The target was a glycoside hydrolase family 19 protein from Staphylococcus.

Target sequence: MNHINSVLNQYHINTPNKIAHFFSQIMVESGNGVYTDELGDAAYLSYLDYMLGNNGPGQGACYRGASYLQLTGKNNYRSFGTYINDSHVLTNGYSYVSKNYAWESAAWFYSIHSNANNLAANGASVEEITRSINGGYNALEKRKASYQKAKSFLIVIISIHHYTIRNIIH

Starting binder sequence: SMSEESVRDTFSDSLLDPPYLSGFLDKMAPYVSALEAGSRSGSARARREAAEGKEHVRNANHFLLEVTSDPRLRRRMEELKRRASR

Predicted structure:
């Protein structure tokens, strides 16, 4: 079993609809890339030094937006690190998360920290899921379009798998 | 009905990386051929199912084209999208 499938199963992101919402939010939150840590040096990122539980110089850079859903701020790093029982998340900061937990931090934020995975399970709208992820409706039209395309991608993956098995194509 | 094993078996460590996408497109080609055949079926249900599958193929390749810069992969995605538009 590959790593992303293991993470999806571990966090119960395990139906096409849950997965489609998960990927649609990642695509919008990470911009044009699948995952990109927030760019900038300590001076540029100092706007975060006293936000989201950060409380000192350099902490904005240390706890910058990391990985697929942009884990940001000391409070979130602490909560994630506590959940997975790895204190290096907090002591080593963003590069440790991106190197070791790119998918896990996103899955945790989607299913544990937010209520988005449960909302998806209950047929919630893209609006409701977006509010759960970022507290608002930023880029809602883009997220709706991304959701429809992500659904079709997942449907095609599933359809090809069924077609290949039943028709002995491989 | 879809099983958990079939979902698990189709994903990779990086769903959008070039080796995964290349393999996925290789498997999509014969599936599109089956949809093309379904479009010529005498059965109205088979034609409707083929049309639905083609729509999903077009949207899937649209999604992939938004996240893929490799020109070789992009050409394959455009070709499959075009075939699904016939």
């Amino acid at each position: 079993m590959n790593h992303i499938n293991s993470v999806l199963n571990q966090y119960h992101i395990n139906t096409p609809n849950k997965i489609a919402h998960f990927f649609s939010q990642i695509m919008v939150e990470s911009g044009n890339g699948v995952y990109t840590d927030e760019l900038g040096d300590a001076a540029y990122l100092s706007y975060l030094d006293y936000m989201l539980g950060n409380n000192g110089p350099g902490q904005g850079a240390c706890y910058r937006g990391a990985s697929y859903l942009q884990l940001t701020g000391k409070n979130n790093y602490r909560s994630f690190g506590t959940y997975i029982n790895d204190s290096h998340v907090l002591t080593n900061g963003y590069s440790y998360v991106s190197k070791n937990y790119a998918w896990e931090s996103a899955a945790w934020f989607y299913s544990i920290h937010s209520n988005a995975n449960n909302l998806a399970a209950n047929g919630a709208s893209v609006e409701e899921i977006t509010r759960s992820i970022n507290g608002g409706y930023n880029a809602l039209e883009k997220r709706k379009a991304s959701y429809q395309k992500a659904k079709s991608f997942l449907i095609v993956i599933i359809s090809i798998h069924h077609y290949t098995i039943r028709n002995i194509i491989h | 009905s879809m099983s958990e094993e079939s979902v698990r078996d189709t994903f990779s460590d990086s769903l959008l990386d070039p080796p995964y996408l290349s393999g996925f497109l290789d498997k999509m080609a014969p599936y599109v051929s089956a949809l093309e055949a379904g479009s010529r079926s005498g059965s109205a249900r088979a034609r409707r199912e083929a049309a639905e599958g083609k729509e999903h193929v077009r949207n899937a390749n649209h999604f992939l084209l938004e996240v893929t810069s490799d020109p070789r992969l992009r050409r394959r995605m455009e070709e499959l999208k075009r075939r699904a538009s016939r």

All structures and effects on binding described here were computed, not measured.

The first mutant combined L16R in the binder's helix 1 with V57R in helix 3. Leu16 had no consistent partner, and Val57 only grazed the target's Val156. Computed against the starting design, the pair was strongly negative for binding. The mutant could not be placed reliably on the target, so no contacts explained the loss, and neither arginine could be blamed alone.

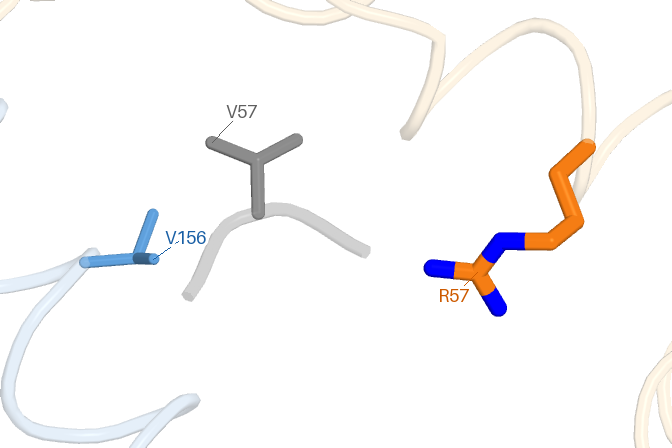
V57R near target Val156, with the mutant laid onto the earlier pose (old side chain gray, new one orange, target residues blue). These views use one predicted model apiece and draw its polar contacts as dashes; some don't hold up in repeat predictions, and the text doesn't count them.

E4T and K27F replaced Glu4 in helix 1, which brushed the target's Asn14, and Lys27 in helix 2, which lay against its Ile160. Next to the starting design, this mutant was predicted to bind far worse. Its position on the target was uncertain, leaving the cause open.

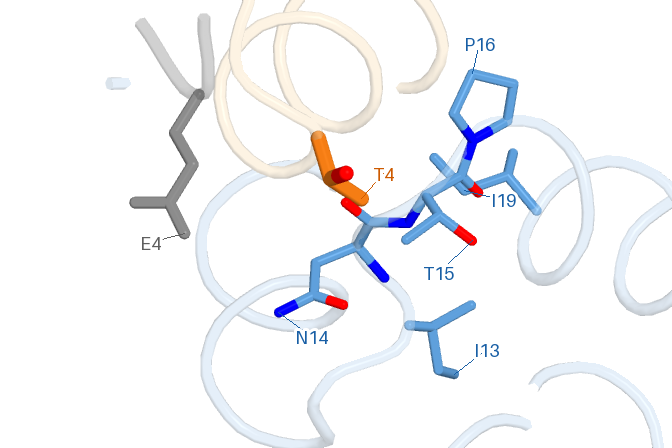
E4T laid onto the earlier pose, beside target Ile13, Asn14, Thr15, Pro16 and Ile19.

T10N and Y31Q altered Thr10 in helix 1, which met the target's Ile157, and Tyr31 in helix 2, which covered its Ser159, Ile160 and Tyr163. The prediction was a large regression from the starting design. No dependable pose emerged, though two polar amides would plausibly suit this largely hydrophobic surface poorly.

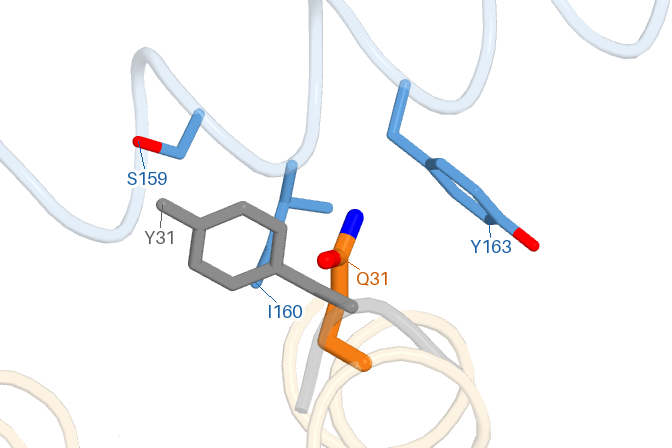
Y31Q with target Ser159, Ile160 and Tyr163.

H62Q and E66Q changed two helix 3 residues that touched the target's Lys149, Glu66 through a salt bridge. Against the starting design, the pair likely tied on modelled binding and was not kept. The pose shifted: Gln62 stayed on Lys149, Gln66 met target Asn32, and binder Val7 and Phe63 gained contacts. The salt bridge was apparently dispensable, or else these gains offset its loss.

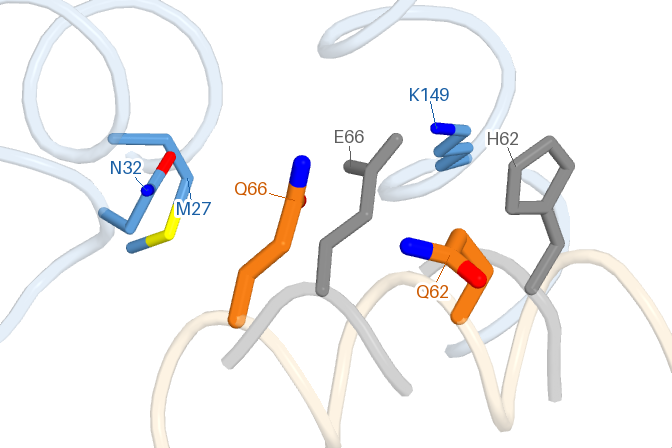
H62Q and E66Q with target Met27, Asn32 and Lys149.

D13R and L16S both fell in helix 1. Asp13 had leaned on the target's His3 and hydrogen-bonded to its backbone, while Leu16 lacked a stable contact. The pair was predicted to be strongly favorable for binding, and this became the best design so far. Yet Arg13 only skimmed target Asn2 and Asn5, and Ser16 hardly reached Ile4. The binder had shifted, bringing its Met2 onto target Ile157 and His161 and its Val7 onto Pro16. The gain may have come from this reseating, since the new side chains' own contacts explained little.

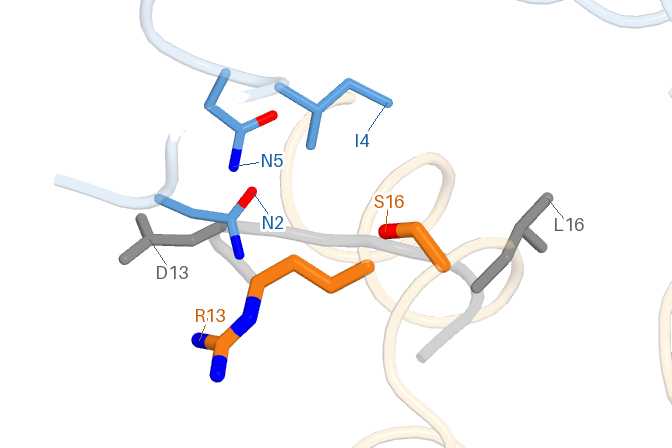
D13R and L16S near target Asn2, Ile4 and Asn5, with the old binder laid onto the new pose.

On that background came S16E and V67F. Ser16 had only fringe contact with the target's Ile4, and Val67 in helix 3 rested on its Met27 and Gly33. With these substitutions, predicted binding improved, and both were carried forward. Glu16 lay along target Asn2, His3 and Ile4, hydrogen-bonding to the backbone of the last two, while Phe67 kept the valine's partners and added Phe23. A carboxylate suits the free backbone amides at the start of a helix, and a larger ring can fill more of a hydrophobic patch, so either or both may have helped.

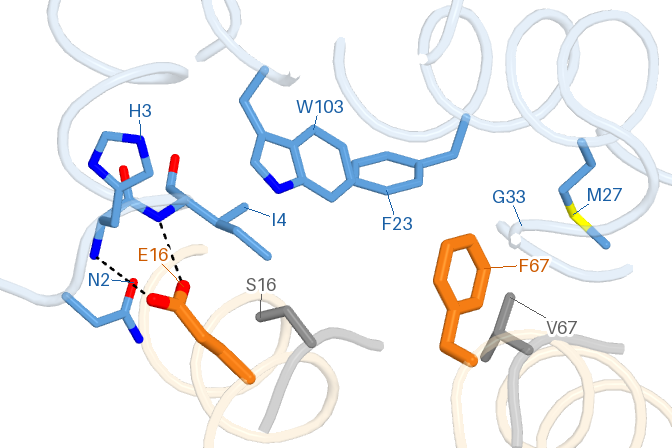
S16E and V67F with target Asn2, His3, Ile4, Phe23, Met27, Gly33 and Trp103.

E16R and P30T replaced that backbone-binding glutamate and Pro30 in helix 2, which just reached the target's Tyr163. Computed against the best design so far, the result was negative for binding. Thr30 remained peripheral, while Arg16 touched target Ile4 and Trp103 and hydrogen-bonded to Tyr68. These contacts may have been a poor trade for the backbone bonds, although the proline's replacement could also have contributed.

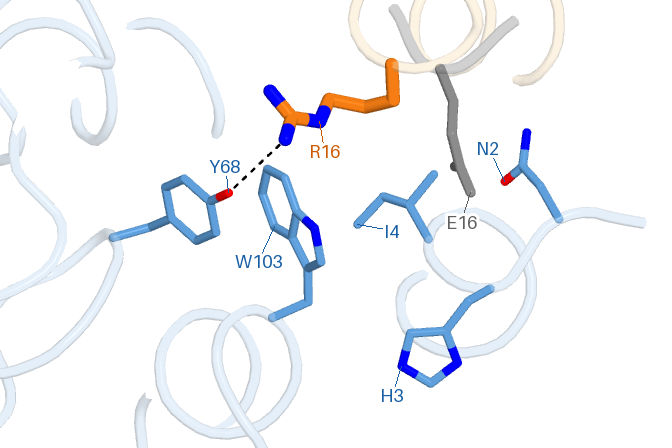
E16R among target Asn2, His3, Ile4, Tyr68 and Trp103.

T10S and L15Q changed helix 1 where Thr10 met the target's Ile157 and Leu15 met its Phe23. Next to the best design so far, this mutant was expected to bind far worse. Ser10 scarcely reached Ile157, Gln15 lay against target Phe153 instead of Phe23, and binder Met2 lost its hold on Ile157. Removing a methyl group and introducing an amide probably weakened the hydrophobic seam, in unknown shares.

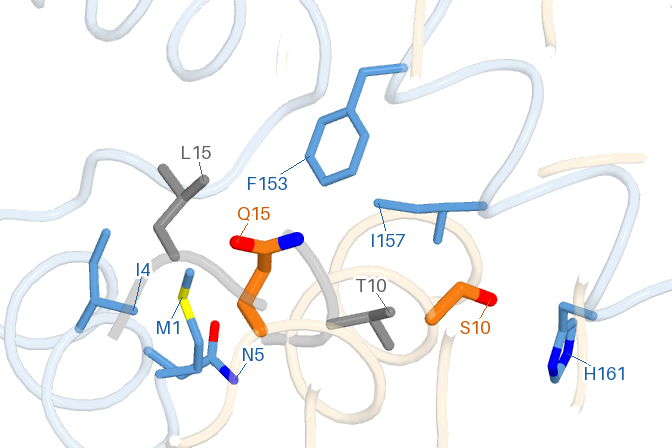
T10S and L15Q with target residues including Ile4, Phe153 and Ile157, the old binder laid onto the new pose.

S14T and F24V involved Ser14 in helix 1, beside the target's Phe153, and Phe24 in helix 2, which spanned its Phe153, Ile157 and Ile160. The prediction showed essentially no change from the best design so far, which was retained. Thr14 kept its partner, Val24 made only glancing contacts, and binder Met28 picked up target Val156. The ring seemed replaceable here, perhaps because its neighbors compensated.

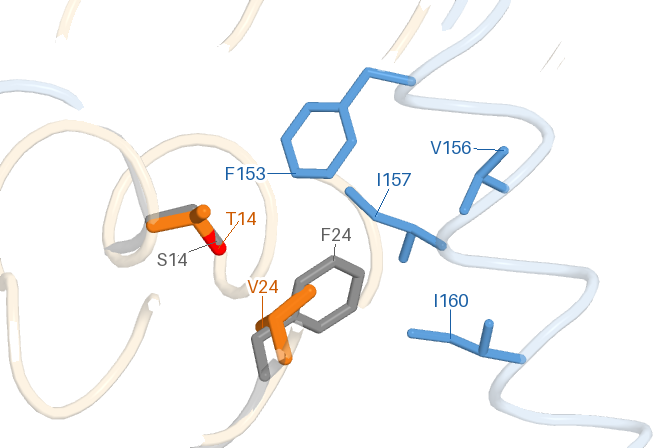
S14T and F24V with target Phe153, Val156, Ile157 and Ile160.

V57S and F63V lay in helix 3. Val57 sat at the edge of the target's Val156, whereas Phe63 nestled among its Phe23, Met27, Lys149, Ala150 and Phe153. Against the best design so far, the pair likely lost heavily on modelled binding. There was no trustworthy pose to inspect. Valine was probably too small for the ring's pocket, but the serine's effect could not be separated.

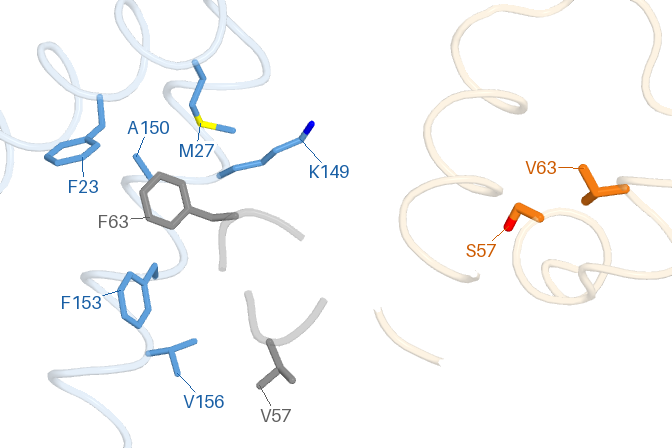
V57S and F63V laid onto the earlier pose, with target Phe23, Met27, Lys149, Ala150, Phe153 and Val156.

R8Q came with H62E. Arg8 in helix 1 had hydrogen-bonded to the target's Asn5 and touched its Leu8, Asn9, Asn14 and Ile19, while His62 hydrogen-bonded to its Lys149. The pair was predicted to be neutral for binding and was set aside. Gln8 bonded to Asn5 and Asn9, and Glu62 formed a salt bridge with Lys149, suggesting an exchange of comparable polar interactions.

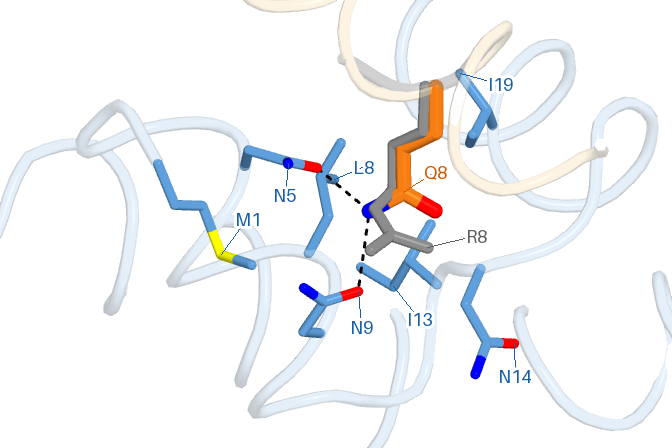
R8Q with target residues including Asn5, Leu8, Asn9, Asn14 and Ile19.

H62E was then paired with D9S, replacing both the histidine on the target's Lys149 and a helix 1 aspartate hydrogen-bonded to its Asn5. With these substitutions, computed binding held steady, and neither was kept. Ser9 lost the hydrogen bond, and Glu62 again bridged to Lys149. That charge pair had brought no net gain in either setting, perhaps because water competes well for such groups.

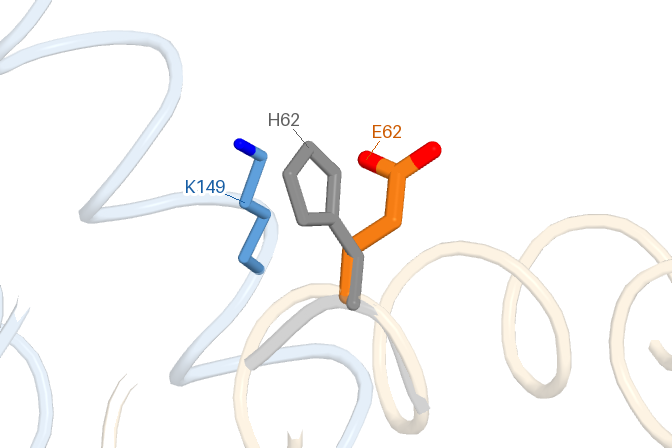
H62E beside target Lys149.

R13Q and A34I changed Arg13, in marginal contact with the target's Asn2, and Ala34 in helix 2, which sat against its Tyr163. Computed against the best design so far, binding was flat, and the mutant was dropped. Gln13 stayed marginal, while Ile34 extended to target Ile168 and Ile169. Those residues lie near the chain's end, where mobility might limit the value of extra packing.

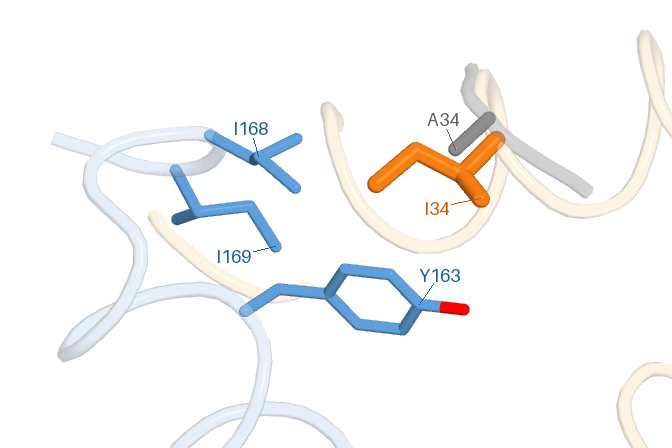
A34I with target Tyr163, Ile168 and Ile169.

Y31F and F63H exchanged two binder rings: Tyr31, on the target's Ser159, Ile160 and Tyr163, and Phe63, in the pocket lined by its Phe23, Met27 and Phe153. Next to the best design so far, the mutant was predicted to bind far worse. Phe31 kept the tyrosine's partners, but His63 retained only target Lys149, and binder Glu16 lost its bond to the His3 backbone. Although not tested alone, the smaller, more polar histidine was the likelier cause, consistent with the mutant carrying F63V.

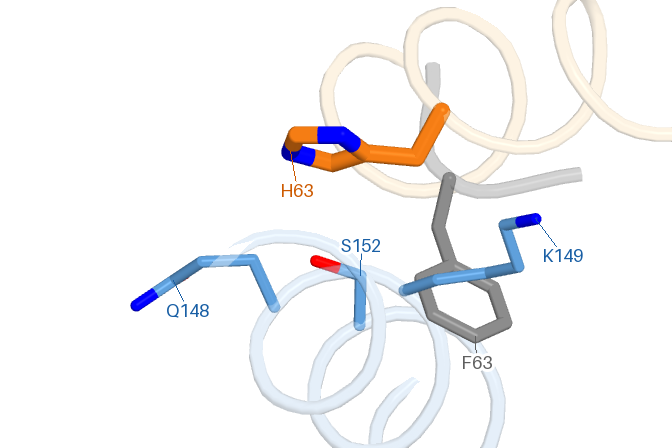
F63H with target Gln148, Lys149 and Ser152, the old binder laid onto the new pose.

E16Y and F67H replaced Glu16, bonded to the backbone of the target's His3 and Ile4, and Phe67, against its Phe23, Met27 and Gly33. Modelled binding showed no real change from the best design so far, which stayed in place. Tyr16 touched target Ile4, Phe23, Tyr68 and Trp103 and hydrogen-bonded to the Gly33 backbone. His67 gave up Phe23 but bonded to the backbone of target Asn32. The new interactions seemed to balance those lost.

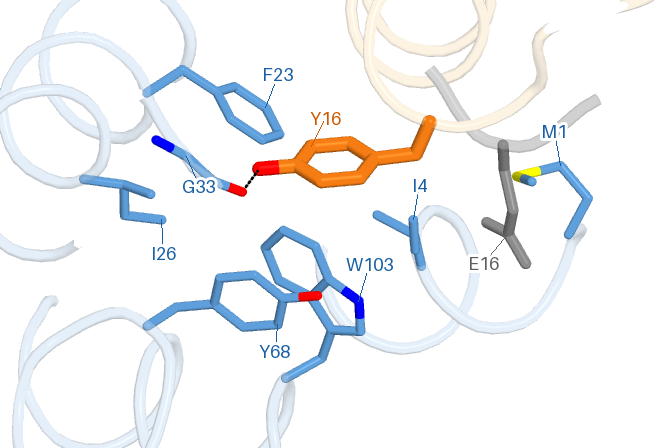
E16Y with target residues including Ile4, Phe23, Gly33, Tyr68 and Trp103.

M2P and T10M changed Met2, in the binder's N-terminal loop against the target's Ile157 and His161, and Thr10, also on Ile157. Against the best design so far, the pair likely tied on predicted binding and was not adopted. Pro2 met target Ile158 and His161, and Met10 stayed on Ile157, which presumably preserved enough nonpolar contact.

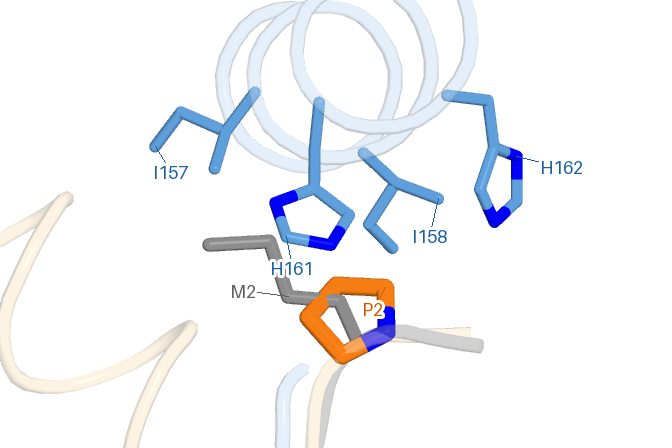
M2P with target Ile157, Ile158, His161 and His162.

The best design overall carried D13R, L16E (by way of serine) and V67F. It had a confidently modelled interface and was predicted to bind far better than the start.

Final binder sequence: SMSEESVRDTFSRSLEDPPYLSGFLDKMAPYVSALEAGSRSGSARARREAAEGKEHVRNANHFLLEFTSDPRLRRRMEELKRRASR

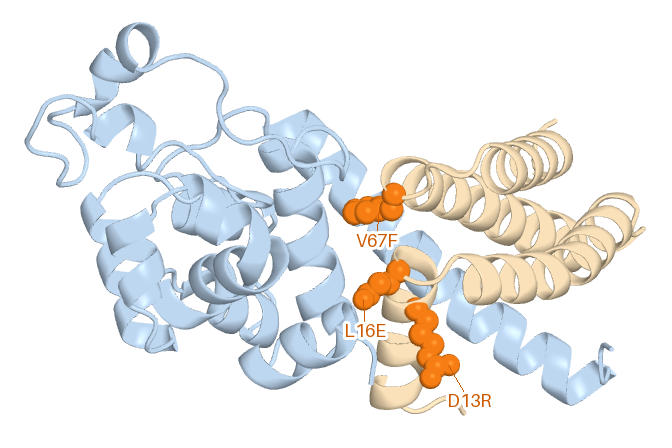
The final complex, with the target pale blue, the binder pale orange and the side chains that differ from the start as orange spheres.

Overall, the predictions favored a binder that covered the target's hydrophobic surface from Phe23 and Met27 across Phe153 to Ile157, Ile160 and Tyr163. Because substitutions came in pairs, preferences at single positions remained inferences. On the binder, they pointed to phenylalanine at 63, leucine at 15, a side chain with nonpolar bulk at 10, and rings at 31 and 67. Binder Phe11 also sat in this core, and His56 and Asn59 hydrogen-bonded to target Ser152, but none of these was varied.

At the rim, the favored binders had arginine or glutamine rather than aspartate at 13, and a residue at 16 that could bond to the target's backbone: glutamate, or tyrosine when paired with His67. Salt bridges to target Lys149 and extra bulk at binder position 34 offered no evident advantage. The predictions argued against arginine at 16, polar amides at 10, 15 or 31, and especially a smaller or more polar side chain at 63.